Substitutions in a nanobody against Desulfurella superoxide reductase

The starting design was a 123-residue nanobody (VHH) modelled against the strands and adjoining loops of superoxide reductase from Desulfurella. Nothing was measured at the bench, and every structure and outcome here is a computed prediction.

Target: MSKLADFVKYEADEKKEKHVPVIDAPNTVKKGEFFSVTVTVGKDIPHPNTKEHYIGWIEGFVVPKSGVAKSIGKFVFEPEITDSTATFRIRLEEDATLFAWGYCNIHGLWENSKEIKVG

Starting design: QVQLVESGGGLVQAGGSLRLSCAASESLDNFFVMGWFRQAPGPEREFVATIMLYDGGTYYRNSVKGRFTISRDNAKNTVYLQMNNMKPEDTAVYYCAALGWFSASPKERNVYWGQGTQVTVSS

The two are predicted to dock like this:
């Protein structure tokens, strides 16, 4: 049977299209203060952006240490026109893990995550 | 403990239709996303269609868009793949897969797979 990576990818790209979302956010934030989270697919190695091959969307989720996952938003991109980058302004009351998902219409779903401390 | 059971595969003429079913042993609310993947002879399993169970969004591999439709019936804990205007290149073993909700450990995500159902499209 196939492994976890066959359904959701979250390791280095073997095909050099760089699908794994890159999460740019502070490691530590102040409780209750808004901060920026920027998610990019194709940051180091650009992804194709044509009508036939594109990143369709990026969605973010936050999982608080003591709570349940919540969507922080979703950016749906127009092929050819919109670059696969998304910025969210969020605030946290406790330590949490951010998850970022990207969708490629050829290669499926890709995930990355980052722990954020509330200090 | 989670089981996914595919059904509906078989032989179909080019241009024909089939509907695959994937019955889950639990409520679909327990899953974040479900999808269909396929494997023709060769090493790689390819994405076909997914449905995001939390908001109902559907996404398709480009080569099947407009021909295949993924859907769900929450009352029956079942996800379907309606395959229309089938082509010989659609011949493959089709697998249903489900991914559980997030946990704090992204590397220990619960992924469930069915055993697969053969679909053969004759020209």
């Amino acid at each position: 049977m196939s492994k976890l990576a066959d359904f959701v990818k979250y390791e280095a790209d073997e095909k050099k299209e760089k699908h794994v979302p890159v999460i740019d956010a502070p490691n530590t934030v102040k409780k209750g203060e808004f901060f920026s989270v920027t998610v990019t697919v194709g940051k180091d190695i650009p992804h194709p952006n044509t009508k036939e091959h594109y990143i369709g969307w990026i969605e973010g989720f936050v999982v608080p240490k003591s709570g349940v996952a919540k969507s922080i938003g979703k950016f749906v991109f127009e092929p050819e026109i919109t670059d696969s980058t998304a910025t969210f302004r969020i605030r946290l009351e406790e330590d949490a893990t951010l998850f970022a998902w990207g969708y490629c219409n050829i290669h499926g779903l890709w995930e990355n995550s980052k722990e954020i401390k509330v200090g | 403990q989670v089981q996914l059971v595919e059904s509906g595969g078989g032989l179909v003429q080019a241009g024909g239709s089939l509907r695959l079913s994937c019955a889950a042993s639990e409520s679909l609310d327990n899953f974040f996303v479900m999808g269909w993947f396929r494997q023709a002879p060769g090493p790689e399993r390819e994405f076909v269609a997914t449905i995001m169970l939390y908001d109902g969004g559907t996404y398709y591999r480009n080569s099947v868009k407009g021909r295949f439709t993924i859907s769900r019936d929450n009352a029956k804990n079942t996800v379907y793949l309606q395959m229309n205007n089938m082509k010989p290149e659609d011949t493959a073993v089709y697998y249903c897969a489900a991914l559980g909700w997030f946990s704090a450990s992204p590397k220990e995500r619960n992924v469930y797979w069915g055993q697969g159902t053969q679909v053969t499209v004759s020209s």

Numbering runs sequentially along each chain, with no antibody scheme. Binder Phe32, Val33, Leu99 and Phe102 covered an aromatic patch formed by target Phe7, Phe61, Phe99 and Trp101. In CDR2, Tyr54 hydrogen-bonded to target Glu59, and Tyr59 lay against target Trp57 and Tyr103. Framework residues 60 to 62 hydrogen-bonded along the target's Tyr103 to Ile106 stretch.

Carrying K107F, the binder was predicted to be no different from the starting design. This CDR3 position made no lasting contact as lysine or phenylalanine, so the ring apparently had nothing to bury itself against. The starting design remained the running best.

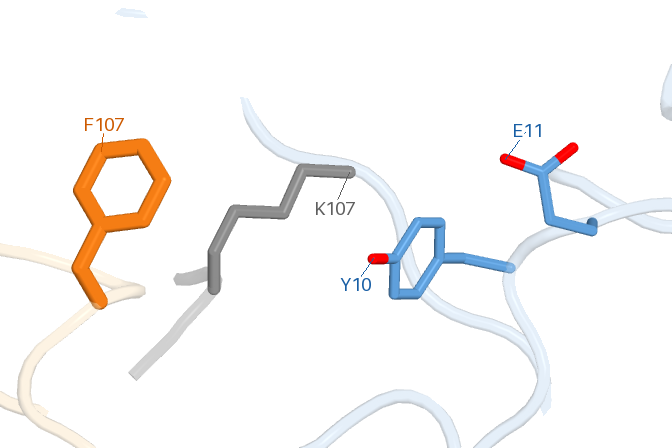
K107F near target Tyr10 and Glu11, with the old side chain gray, the new one orange and target residues blue. The close-ups each come from a single predicted structure, whose polar contacts are dashed; the text counts only contacts that most of the models share.

Versus the running best, the P106A mutant was probably an equally good binder. Pro106 in CDR3 had rested on target Phe99. Alanine gave up that contact, while framework Phe47 picked up target His107. The proline seemed dispensable, but the substitution was not kept.

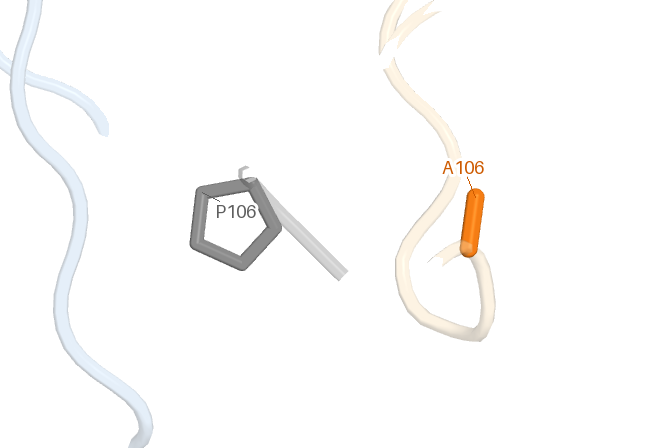
P106A, with the old binder laid onto the new pose and no target residue near enough to draw.

With Y59W and F102M, predicted binding weakened. Binder Tyr59 had combined aromatic packing with a hydrogen bond to target Lys74, and Phe102 in CDR3 had contacted target Phe61, Val63, Ala69, Phe99 and Trp101. The mutant could not be placed reliably and was dropped, with neither substitution separable as the cause.

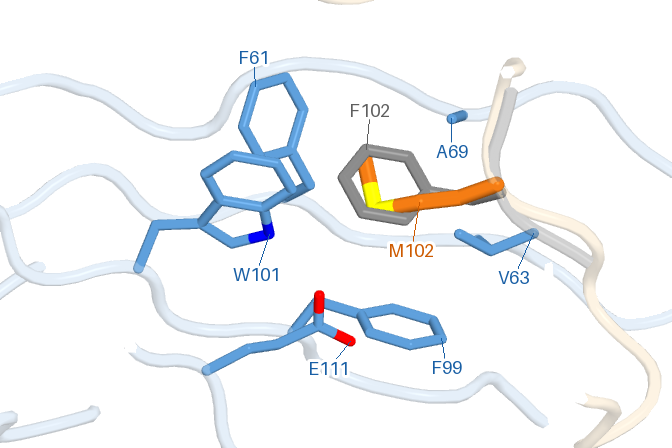
F102M among target Phe61, Val63, Ala69, Phe99 and Trp101.

The mutant with Y59F and F102I behaved in the model as a compromised binder. Phenylalanine lacks the hydroxyl that had bonded to target Lys74, and isoleucine branches close to the backbone, which might sit awkwardly on the aromatic patch. No dependable pose emerged to test either idea, and the pair was discarded.

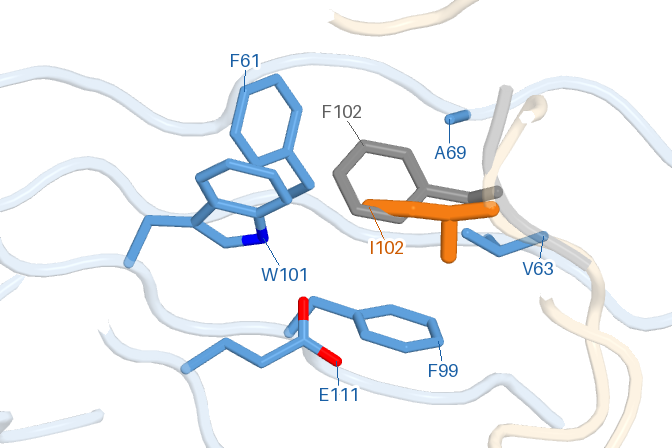
F102I among target Phe61, Val63, Ala69, Phe99 and Trp101.

Carrying G35D, the binder was probably far weaker than the running best. Gly35 in CDR1 had only grazed target Phe7, and the mutant found no settled pose. A charged side chain may have lacked both room and water beside that ring. Glycine stayed.

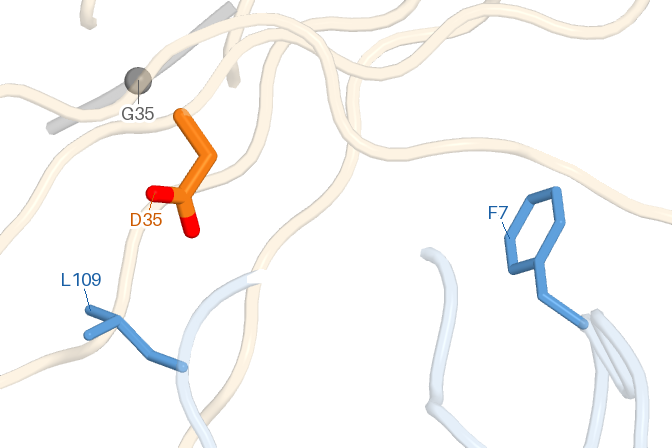
G35D beside target Phe7 and Leu109.

Versus the running best, the A97V mutant was predicted to bind about equally well. Ala97, at the base of CDR3, had packed against target Phe7, whereas valine merely brushed target Leu4. Binder Val33 also lost target Phe7, while binder Glu44 gained target Lys9 and Tyr10, and binder Phe47 gained target His107. These changes may have cancelled out, and alanine was retained.

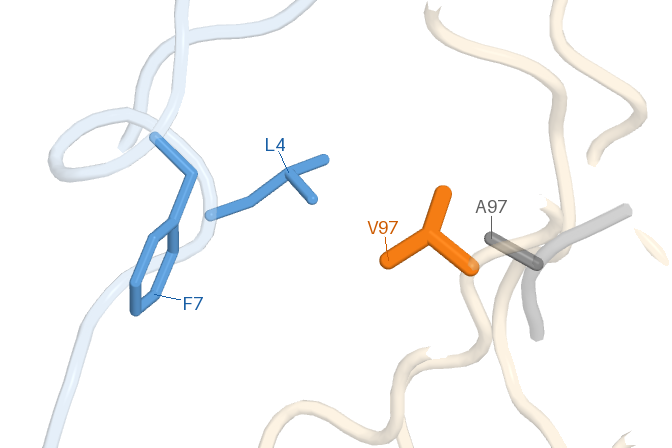
A97V with target Leu4 and Phe7.

With T50S and P106T, computed binding weakened sharply. Thr50 in CDR2 had touched target Leu109, and binder Pro106 had touched target Phe99. Serine removes a methyl group, while threonine replaces a rigid ring with a polar branch. Alanine had been tolerated at 106, but that did not clear threonine of blame. The pose was uncertain, and both were dropped.

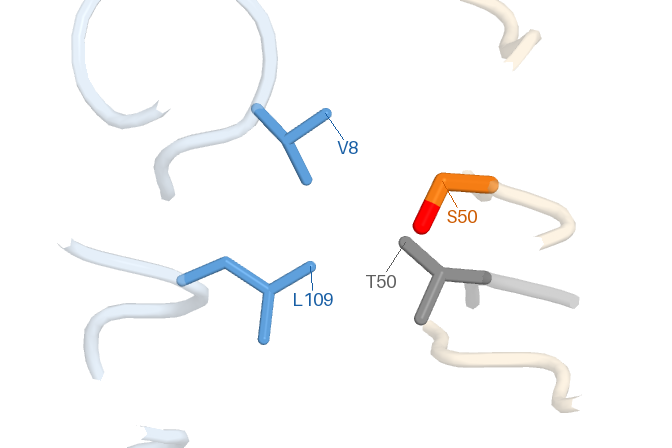
T50S with target Val8 and Leu109.

The mutant with D55W and F102H behaved as a severely compromised binder in the prediction. Asp55 in CDR2 had sat near the like charge of target Glu59, so replacing it could have eased repulsion. However, tryptophan is bulky, and histidine at 102 brings polarity to a hydrophobic patch. Without a trustworthy pose the cause stayed open, and neither was kept.

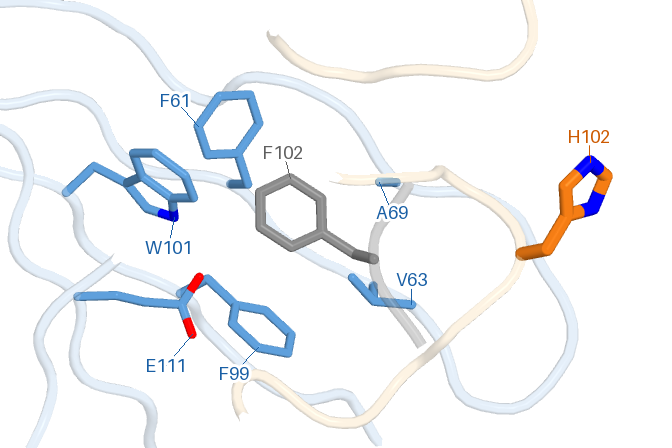
F102H laid onto the earlier design's pose, with target Phe61, Phe99 and Trp101.

Carrying A104F, the binder was probably stronger than the running best. Ala104 in CDR3 had scarcely reached target Thr97. Phenylalanine spread across target Pro64, Lys65, Asp95 and Ala96, and its backbone hydrogen-bonded to target Thr97. The ring appeared to cover surface that a methyl group left unused. This mutant became the running best.

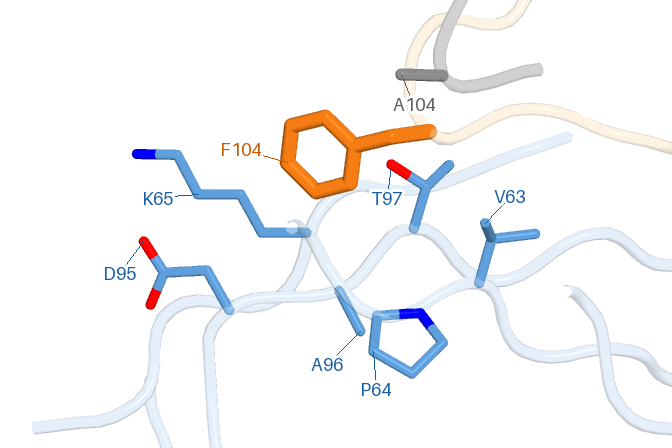
A104F with target Pro64, Lys65, Asp95, Ala96 and Thr97.

Versus the running best, the S105M mutant was probably much the weaker binder. Ser105 in CDR3 had no persistent target contact, and the mutant had no reliable placement, so the contacts did not explain the loss. An effect on loop shape was possible. Serine was retained.

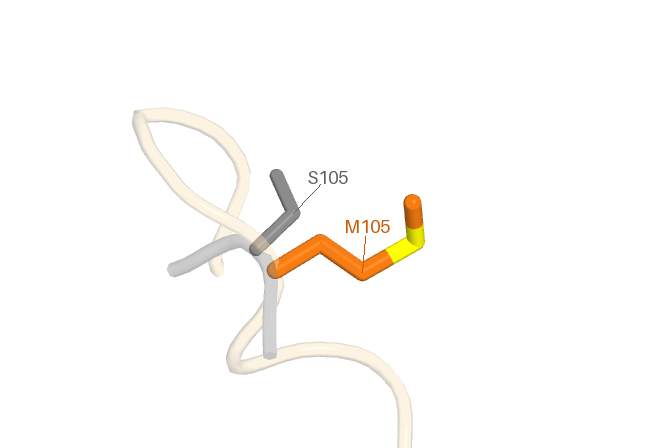
S105M, with no target residue close enough to draw.

With F102L, predicted binding improved. In the running best, binder Phe102 had contacted target Phe61, Ala69, Phe99 and Trp101. Leucine kept only Phe61 and Phe99, and the binder's own Trp101 lost target Ala69. These losses did not account for the gain, although a smaller, more flexible hydrophobic side chain may have seated more easily. F102L was carried forward with A104F.

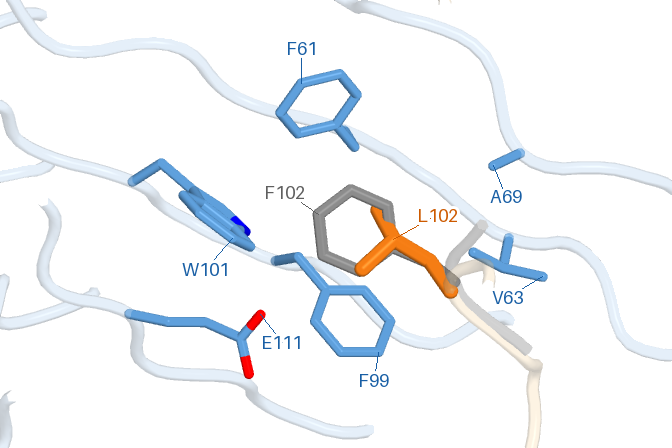
F102L among target Phe61, Ala69, Phe99 and Trp101.

The mutant with M34E and S103F behaved in the model as a badly compromised binder. Met34 in CDR1 had lightly touched target Phe7, and Ser103 in CDR3 had skimmed target Val63 and Phe99. Glutamate may have put charge into the nanobody's core, or phenylalanine may have crowded the loop. No clear pose distinguished these, and both were rejected.

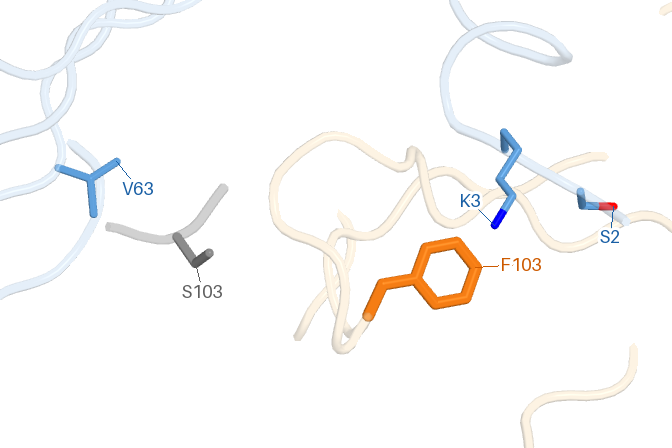
S103F laid onto the earlier design's pose, with target Ser2, Lys3 and Val63.

Carrying R109Y, the binder was expected to be weaker than the running best. Arg109 in CDR3 had formed a salt bridge with target Glu111. Tyrosine made a hydrogen bond there instead and leaned on target Lys3 and Phe99. Binder Phe37 and Val111 gained target Val8 and Ser2, respectively, while binder Trp113 lost target Asp6. The added packing apparently did not repay the lost charge pairing, and arginine stayed.

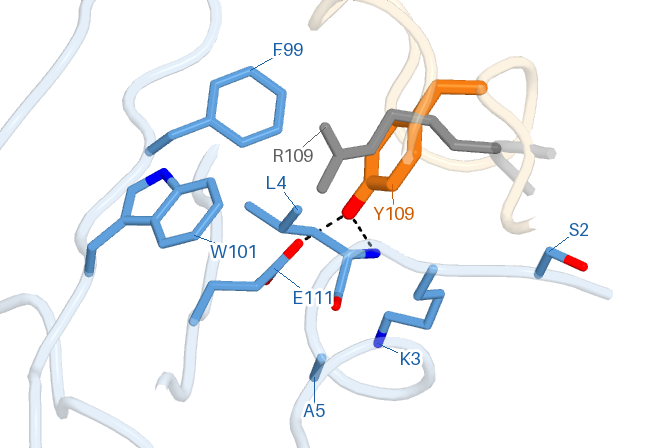
R109Y with target Lys3, Phe99, Trp101 and Glu111.

Versus the running best, the mutant with V33L and L99R was probably the stronger binder. Position 33 in CDR1 and position 99 in CDR3 both kept target Trp101 and released target Phe7. Arg99 also gave up target Leu4 and formed a salt bridge with target Glu111. Elsewhere, binder Met52 gained target Leu109, binder Pro106 moved from target Phe99 to Glu115, and further contacts near the target's N-terminus were lost. Arginine plausibly suited the site because its chain could lie on a ring while its tip met an acid, though neither substitution was tried alone. Both entered the running best.

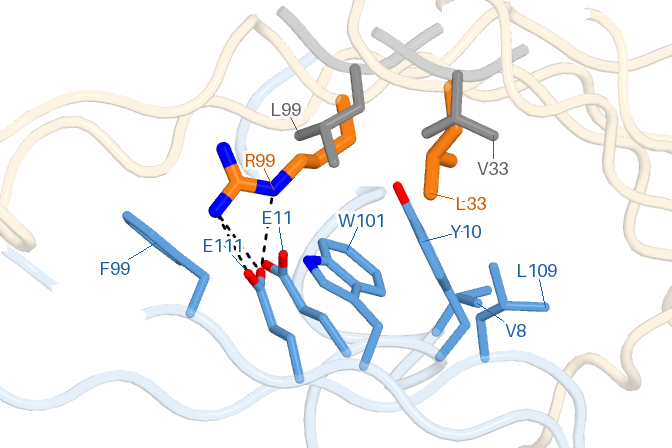
L99R and V33L with target Phe99, Trp101, Leu109 and Glu111.

With F32L and L102Y, modelled binding weakened greatly. Leu32 in CDR1 still met target Phe61 and Trp101. Binder Tyr102 kept target Phe61 and Phe99, lost Ala69 and reached Glu111 with a hydrogen bond. The pose shifted, and binder Asp55 no longer lay close to target Glu59. A smaller side chain at 32 or a polar ring at 102 may have unsettled the fit despite those apparent benefits. Neither was kept.

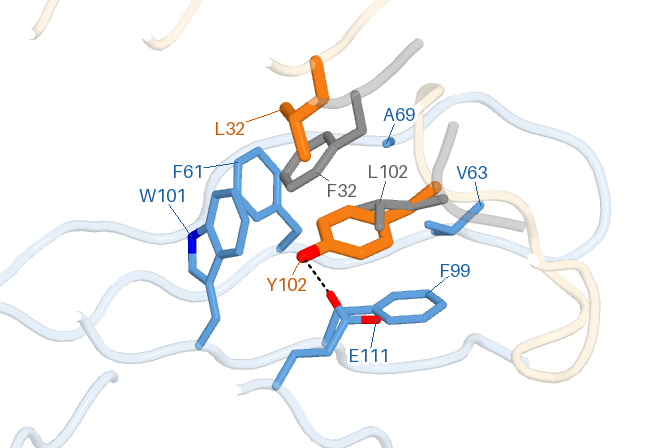
L102Y and F32L with target Phe61, Ala69, Phe99, Trp101 and Glu111.

Mutant S103T behaved in the prediction as a binder equivalent to the running best. Serine and threonine at this CDR3 position both just skirted target Val63, Thr97 and Phe99, so the extra methyl group seemed to add little. Serine was retained.

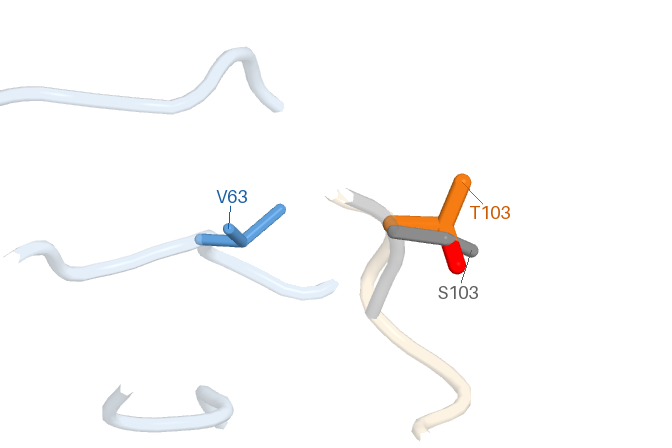
S103T beside target Val63.

The best design overall carried V33L, L99R, F102L and A104F. It was predicted to bind far better than the starting design, with a confidently modelled interface.

Final design: QVQLVESGGGLVQAGGSLRLSCAASESLDNFFLMGWFRQAPGPEREFVATIMLYDGGTYYRNSVKGRFTISRDNAKNTVYLQMNNMKPEDTAVYYCAARGWLSFSPKERNVYWGQGTQVTVSS

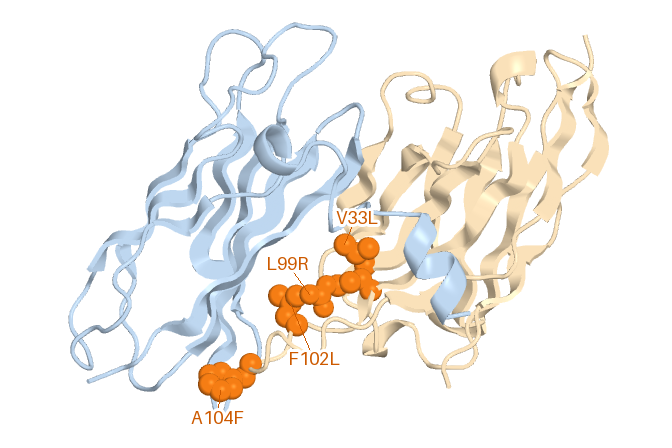
The final complex, with the target pale blue, the binder pale orange and side chains that differ from the start as orange spheres.

The predictions favored a binder that covered the target's aromatic strands and paired a positive charge with its Glu111. In CDR3, that meant leucine at 102 on target Phe61 and Phe99, and a large ring at 104 reaching target Lys65, Asp95 and Ala96. Arginine was preferred to tyrosine at binder position 109, and Arg99 was favored together with Leu33, both lying on target Trp101. The rest of the interface relied on retained binder residues, notably aromatics at 32, 47, 54 and 59 and the hydrogen bonds of framework residues 60 to 62.

The predictions argued against aspartate at binder position 35 and methionine at 105. Polar rings at 102, replacements of Tyr59, an acid at 34 and bulk at 103 appeared only in losing pairs, so the case against each was less certain. Extra contacts alone were a poor guide to predicted binding, which seemed to depend more on matching the shape and charge of each site.